# Substitutions in a minibinder directed at ribosomal protein uL24

The target is the bacterial large ribosomal subunit protein uL24.

Target sequence: MTDNKKKSLHVKTGDRVIVTAGKDKGKTGNVKKAIPSEAKVIVEGVNMVTKAQKANPMLGIQGGLNKIEAPLDSSNVMVVCPSCEKPTRVGHEVKDGKKVRVCKKCGETLDV

Starting binder sequence: DFDERAFRILLRIFREIIRAKYISERDLEAYIRLFERIYRMMKDKEYKSRLATKINILRRMLRRMQQ

The predicted pose of the binder on its target:
């Protein structure tokens, strides 16, 4: 029986990240949504796929081909520190009783 | 080169804001307006995207101060 605990990601919604592997390696973008349960993230402008959409006259939807961001494995992104502007691994410190993420390169907090 | 110089200046200001022990709500609002004005003047999409991230961070800070 599997324990269904919420999983914490090194990446949060609103972070800027760089893709470290795959077809989009080297691309940067803002995280639109973090999906901790699947260890995935949706990054603006990254992992674009073309999806056919059926027309739905009741909703006013015209059919066609749409480009959307598909979920990306969170192990394939690194956070870009907003203070030093460099990709970084995430460290952790306790500040004022709260665990916060810190940039391992410059030491600035990532949870501003 | 306007975009690069402007970004470098705003990055320095951003770092000072983040490192400060105290900033007034009024001062933070003024900095956000400055960052947004420069953002609208920028043309390079990469610099604009990087600055937008910082503006979003500053707006989050402001929202926490107003609670």
């Amino acid at each position: 029986m599997t324990d269904n605990k919420k999983k914490s990601l090194h990446v949060k919604t609103g972070d800027r990240v760089i893709v470290t592997a795959g077809k989009d390696k080297g691309k940067t973008g803002n995280v639109k949504k973090a999906i901790p349960s699947e260890a995935k993230v949706i990054v603006e402008g990254v992992n674009m796929v073309t999806k056919a959409q059926k027309a739905n006259p009741m909703l006013g939807i015209q059919g066609g081909l749409n480009k959307i961001e598909a979920p990306l494995d969170s192990s394939n992104v690194m956070v870009v520190c907003p203070s030093c502007e460099k990709p970084t691994r995430v460290g952790h410190e306790v500040k004022d009783g709260k665990k916060v993420r810190v940039c391992k390169k410059c030491g600035e907090t990532l949870d501003v | 080169d306007f975009d690069e110089r402007a970004f470098r200046i705003l990055l320095r200001i951003f770092r000072e804001i983040i490192r400060a022990k105290y900033i007034s709500e009024r001062d933070l609002e003024a900095y956000i307006r400055l960052f947004e004005r420069i953002y609208r003047m920028m043309k390079d999409k990469e610099y604009k995207s990087r600055l937008a991230t910082k503006i979003n961070i500053l707006r989050r800070m402001l929202r926490r101060m107003q609670q």

All structures and binding effects described here are computed predictions, not measurements.

Trial 1. S49D replaces a serine in binder helix 3 that hydrogen-bonds to target R16. With this substitution, the binder is predicted to bind less avidly than the starting design, which remains the incumbent. The aspartate only grazes target R16 and N30. Its charge complements arginine, but its geometry apparently does not suit this position.

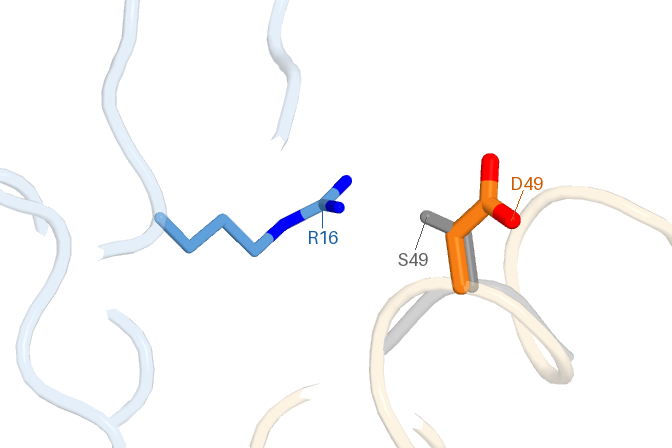
S49D beside target R16, with the old side chain gray, the new one orange and the target residue blue. The close-ups each come from a single predicted structure, whose polar contacts are dashed; some don't hold up in repeat predictions, and the text doesn't count them.

Trial 2. L11A shortens a helix 1 leucine that rests against target E85. Predicted affinity is reduced. Alanine makes no stable target contact, binder R15 loses its hydrogen bond to the target S83 backbone, and binder K54 stops packing against target P82. The leucine's bulk probably helps seat these other side chains.

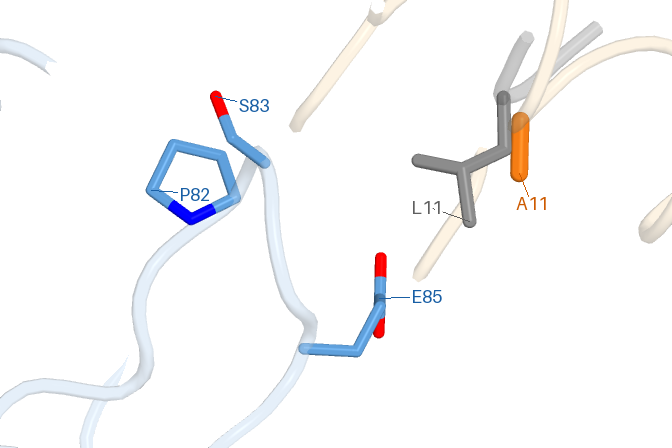
L11A with target P82, S83 and E85.

Trial 3. E46D, T53V and I57L alter helix 3. Binder E46 forms a salt bridge with target R16 and a hydrogen bond with T28, binder T53 hydrogen-bonds to target N30, and binder I57 lies against target P82 and V112. Introducing all three brings a steep decline in predicted binding. The variant cannot be placed reliably on the target, so contacts cannot show which change is responsible.

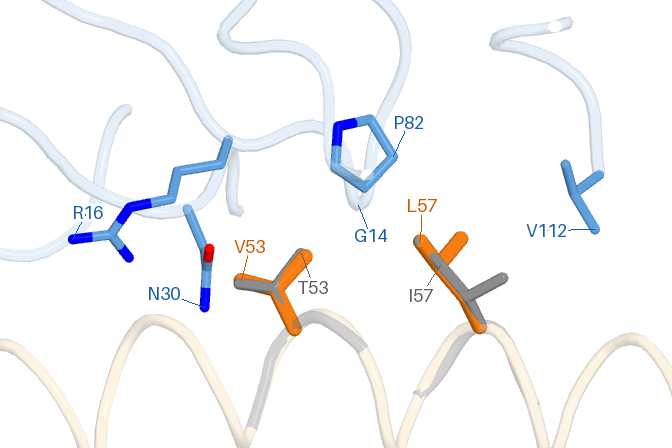
T53V and I57L overlaid on the incumbent's pose, with target R16, N30, P82 and V112.

Trial 4. R50A, T53K, M61F and R64N also fall in helix 3. Binder R50 leans on target R16 and pairs with E85, while binder T53 bonds to target N30. Binder M61 touches target V112, whose backbone accepts a hydrogen bond from binder R64. Modelled binding shows a large loss relative to the incumbent. No dependable binding mode emerges, possibly because several polar contacts are disturbed at once.

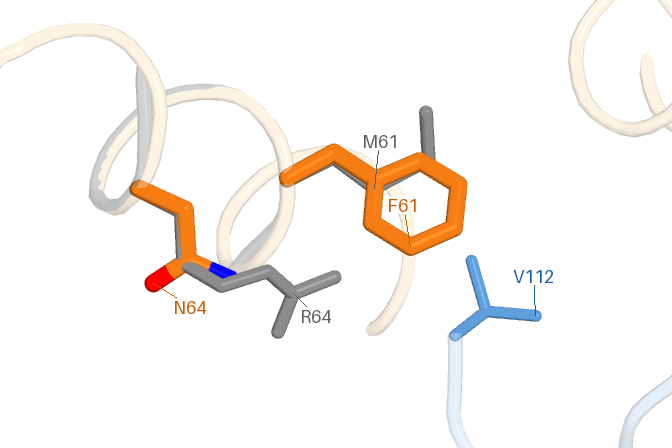
R64N and M61F overlaid on the incumbent's pose, with target V112.

Trial 5. F14H changes a helix 1 ring that sits against target P82. It comes with E46W, R50A and R64F, whose original side chains engage target R16 and T28, R16 and E85, and the V112 backbone, respectively. The predictions indicate a major loss for binding. Placement is uncertain, and the removal of salt bridges is only one plausible cause.

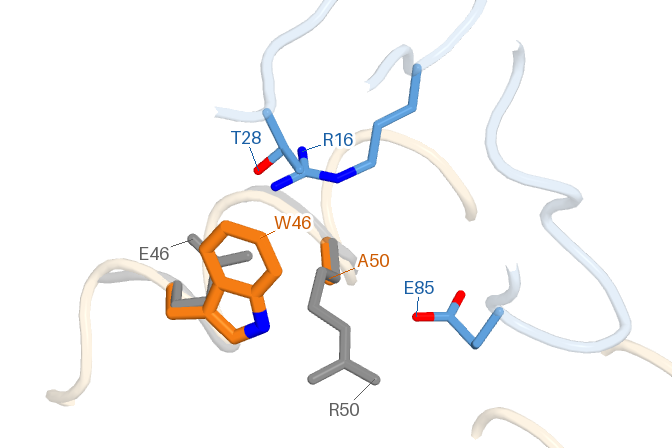
E46W and R50A overlaid on the incumbent's pose, with target R16, T28 and E85.

Trial 6. I18L moves the branch point of a helix 1 side chain that contacts target V112. It is predicted to be unfavorable for binding. Leucine only brushes target S83 and V112, and binder R64 loses its bond to the target V112 backbone. Both side chains are hydrophobic, so shape likely makes the difference.

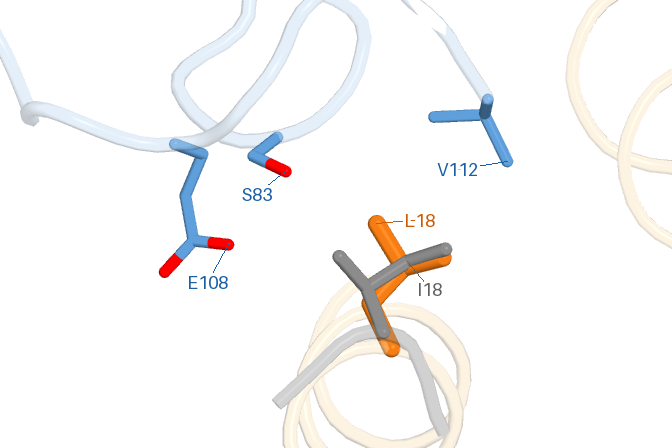
I18L with target S83, E108 and V112.

Trial 7. T53V, now alone, puts a methyl in place of the hydroxyl on the residue that bonds to target N30. The binder is expected to bind far less avidly. No reliable pose is found. Valine's side chain cannot hydrogen-bond, which suggests that this incumbent depends on the link to target N30.

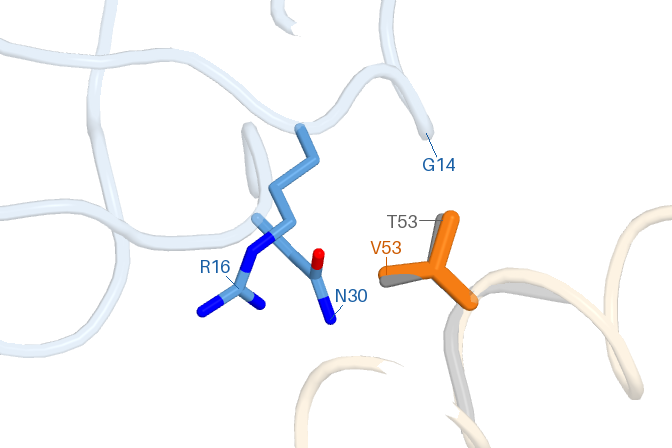
T53V overlaid on the incumbent's pose, with target G14, R16 and N30.

Trial 8. E46D, also alone, shortens the acidic side chain that engages target R16 and T28. Computed affinity is sharply reduced. The variant's contacts cannot be assigned with confidence. Since charge is preserved, the carboxylate's position seems to matter in this sequence background.

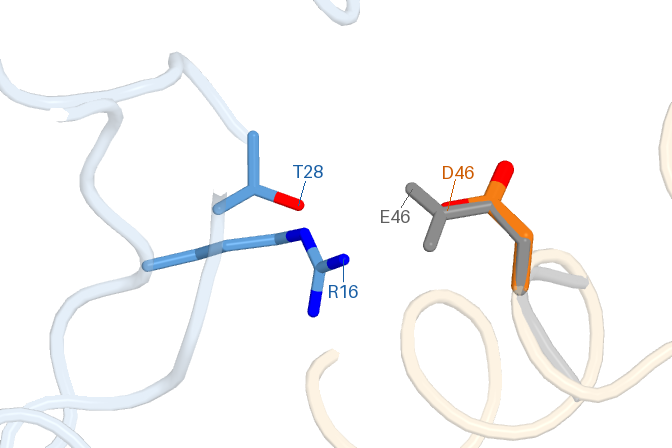
E46D overlaid on the incumbent's pose, with target R16 and T28.

Trial 9. R50D reverses the charge of the residue that lies against target R16 and forms a salt bridge with target E85. Introducing it produces a severe decline in predicted binding. The model settles on no clear arrangement. Repulsion from target E85 and loss of the long packing side chain are both plausible reasons.

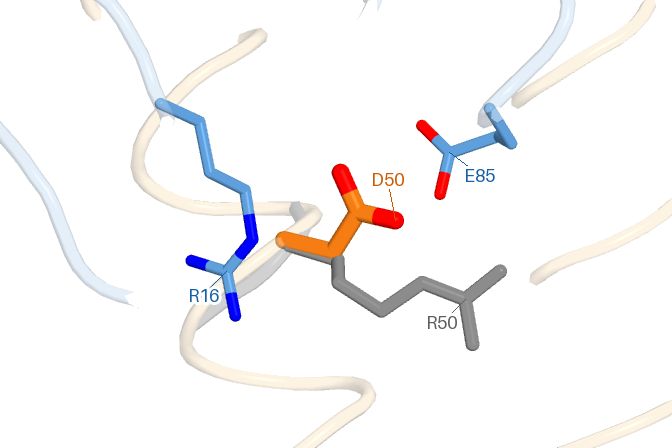
R50D overlaid on the incumbent's pose, with target R16 and E85.

Trial 10. D1S, in the N-terminal loop, and M41R, in helix 2, change residues without stable target contacts. They accompany E46D and I57L, where glutamate engages target R16 and T28 and isoleucine meets target P82 and V112. Modelled binding shows a gain, and this variant becomes the incumbent. Binder D46 keeps only the salt bridge, L57 packs as isoleucine does, and S1 and R41 still lack stable contacts. Binder R19 adds packing against its salt-bridge partner, target E108, while binder M61 leaves target V112. The contacts do not explain why E46D is now tolerated, and no single substitution can be credited.

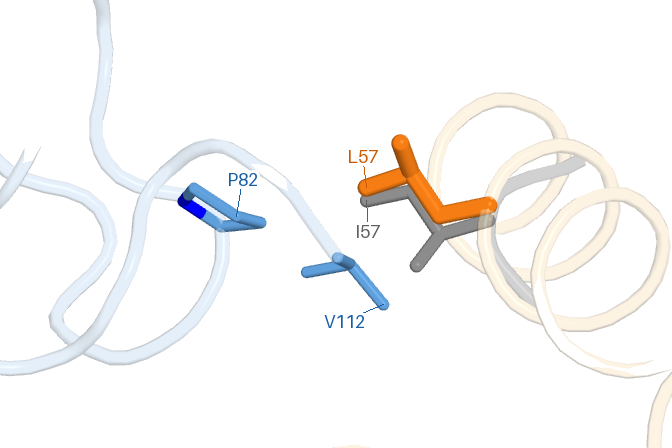
I57L with target P82 and V112.

Trial 11. F7S removes a helix 1 ring that rests on target E85. In the predictions, this amounts to a loss for binding. Serine scarcely reaches that glutamate, and binder I18 loses contact with target V112. Binder S49 gains a hydrogen bond to target N30, but binder R50 comes close to the like charge of target R16. The broad ring probably helps position helix 1.

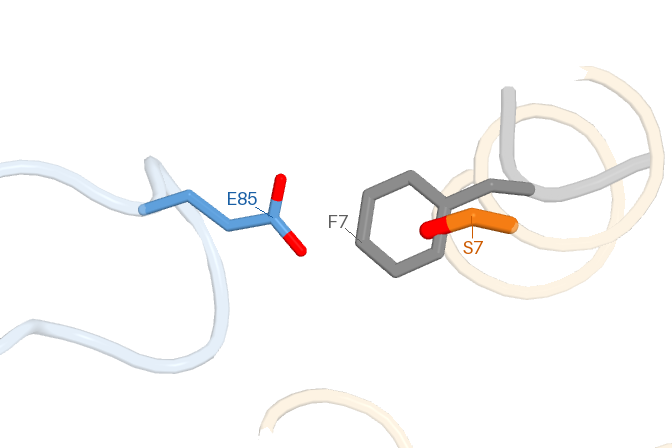
F7S with target E85.

Trial 12. A52M enlarges a helix 3 residue that has no persistent contact with the target. It is computed to be favorable for binding and is carried forward. Methionine makes no persistent contact either, so the interface contacts leave the gain unexplained.

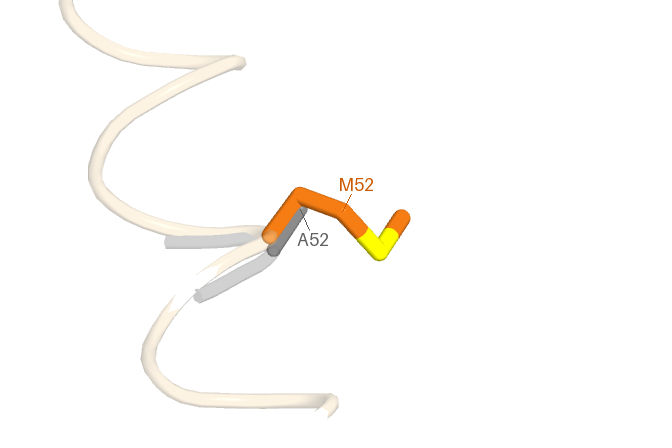
A52M, with no target residue near enough to be drawn.

Trial 13. R60K replaces a helix 3 arginine that lightly touches target T13 and V112. With lysine, the binder is predicted to bind less avidly. Only a marginal contact with target V112 remains. Arginine's longer reach may help, although such faint contacts are weak evidence.

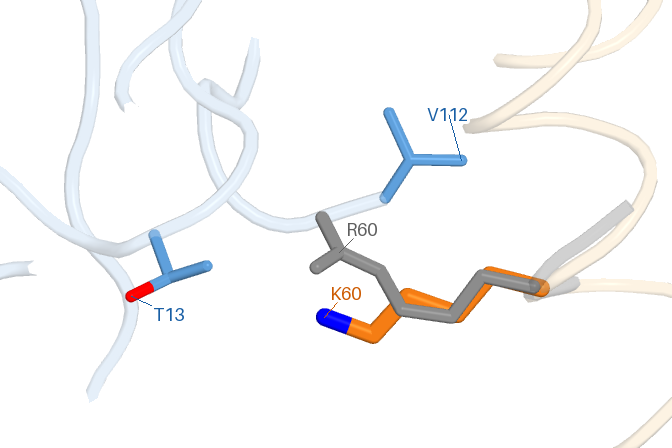
R60K with target T13 and V112.

Trial 14. R15L and R19K change helix 1 residues that engage target S83 and E108, respectively. They come with T53E, at the partner of target N30, and K54D, at a helix 3 lysine that lies against target P82, bonds to its backbone and pairs with target E85. Predicted affinity is greatly reduced. No trustworthy pose results. An acid facing target E85 is a likely liability, but its effect is not isolated.

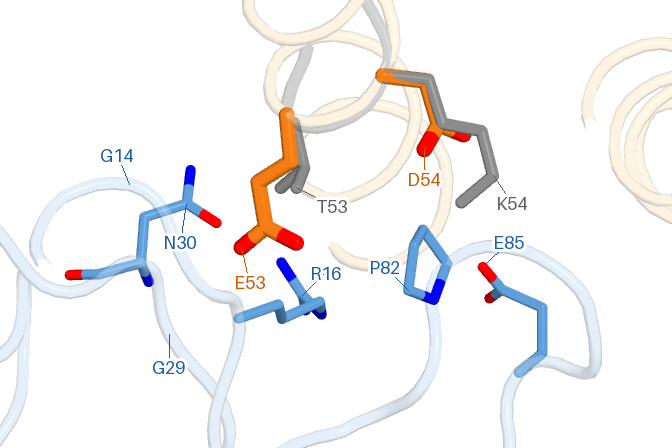
K54D and T53E overlaid on the incumbent's pose, with target R16, N30, P82 and E85.

Trial 15. R8E changes a helix 1 residue with no stable target contact, while S49G and T53V replace hydrogen-bond partners of target R16 and N30, respectively. Introducing them improves predicted binding, and all three enter the incumbent. Binder E8 stays out of steady contact, the G49 backbone bonds to target N30, and V53 packs against target R16. Binder R60 settles onto target V112, and binder R64 nears the like-charged target K98. Packing is lost between binder L11 and R15 and target S83, and between binder I18 and target V112. Glycine may supply the bond that valine cannot, which would explain the contrast with trial 7, although the background also differs.

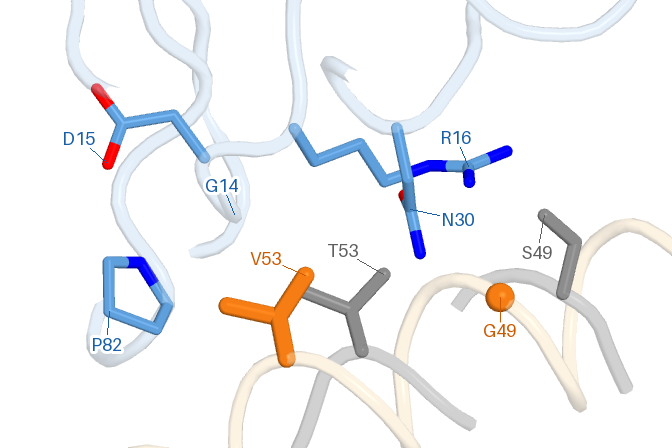
T53V and S49G with target G14, D15, R16, N30 and P82.

Trial 16. D46E, K54R and R60M alter helix 3 residues that now engage target R16 and T28, P82 and E85, and V112, respectively. Modelled binding shows a large loss relative to the incumbent. Each new side chain nevertheless keeps its predecessor's interactions, so the contacts do not account for the result.

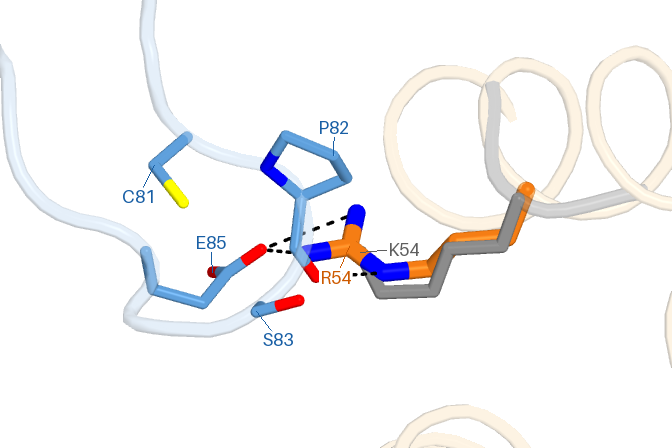
K54R with target C81, P82, S83 and E85.

Trial 17. R50H and K54Q replace the salt-bridge partners of target E85. Alongside them, L57E changes a residue lying against target P82 and V112, and R60N another that meets V112. The predictions point to a heavy loss for binding. The variant has no well-defined pose. Removing positive charge near target E85 and placing an acid against nonpolar side chains may both contribute.

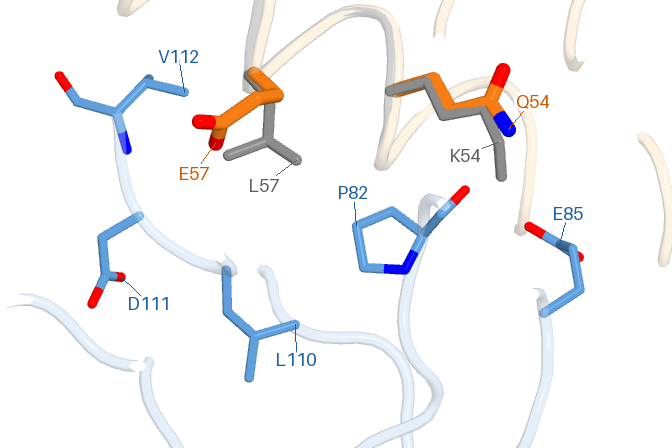
K54Q and L57E overlaid on the incumbent's pose, with target P82, E85, L110, D111 and V112.

The best design overall is that of trial 15, which carries D1S, R8E, M41R, E46D, S49G, A52M, T53V and I57L. It is predicted to bind far better than the starting design, and its interface is modelled with confidence.

Final binder sequence: SFDERAFEILLRIFREIIRAKYISERDLEAYIRLFERIYRRMKDKDYKGRLMVKINLLRRMLRRMQQ

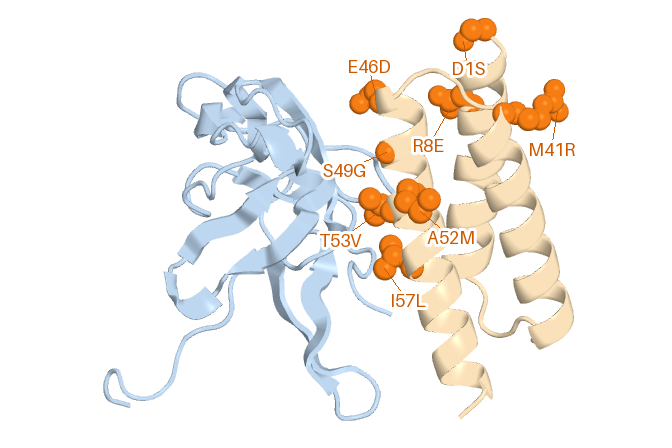
The final complex, with the target pale blue, the binder pale orange and side chains that differ from the start as orange spheres.

The predictions favor a binder whose helices 1 and 3 together hold the target loop from P82 to E85. On helix 1, this means bulky hydrophobic residues at 7 and 11, and isoleucine over leucine at 18, although that residue's contact is eventually lost. Binder F14, R15 and R19 meet target P82, S83 and E108, respectively, but are never varied alone. On helix 3, the favored arrangement has R50 and K54 pairing with target E85, an aliphatic residue at 57 covering target P82 and V112, and arginine at 60.

Against the target strands, the predictions favor an acid at binder position 46 for target R16, and a hydrogen-bond partner for target N30, either binder T53 or the G49 backbone. They disfavor small residues at binder positions 7 and 11, aspartate at 49 or 50, and the tested combinations that replace R50 or K54. Conservative changes need judging in context: E46D and T53V each sharply lower predicted binding when made alone in the starting design, yet both belong to the best one.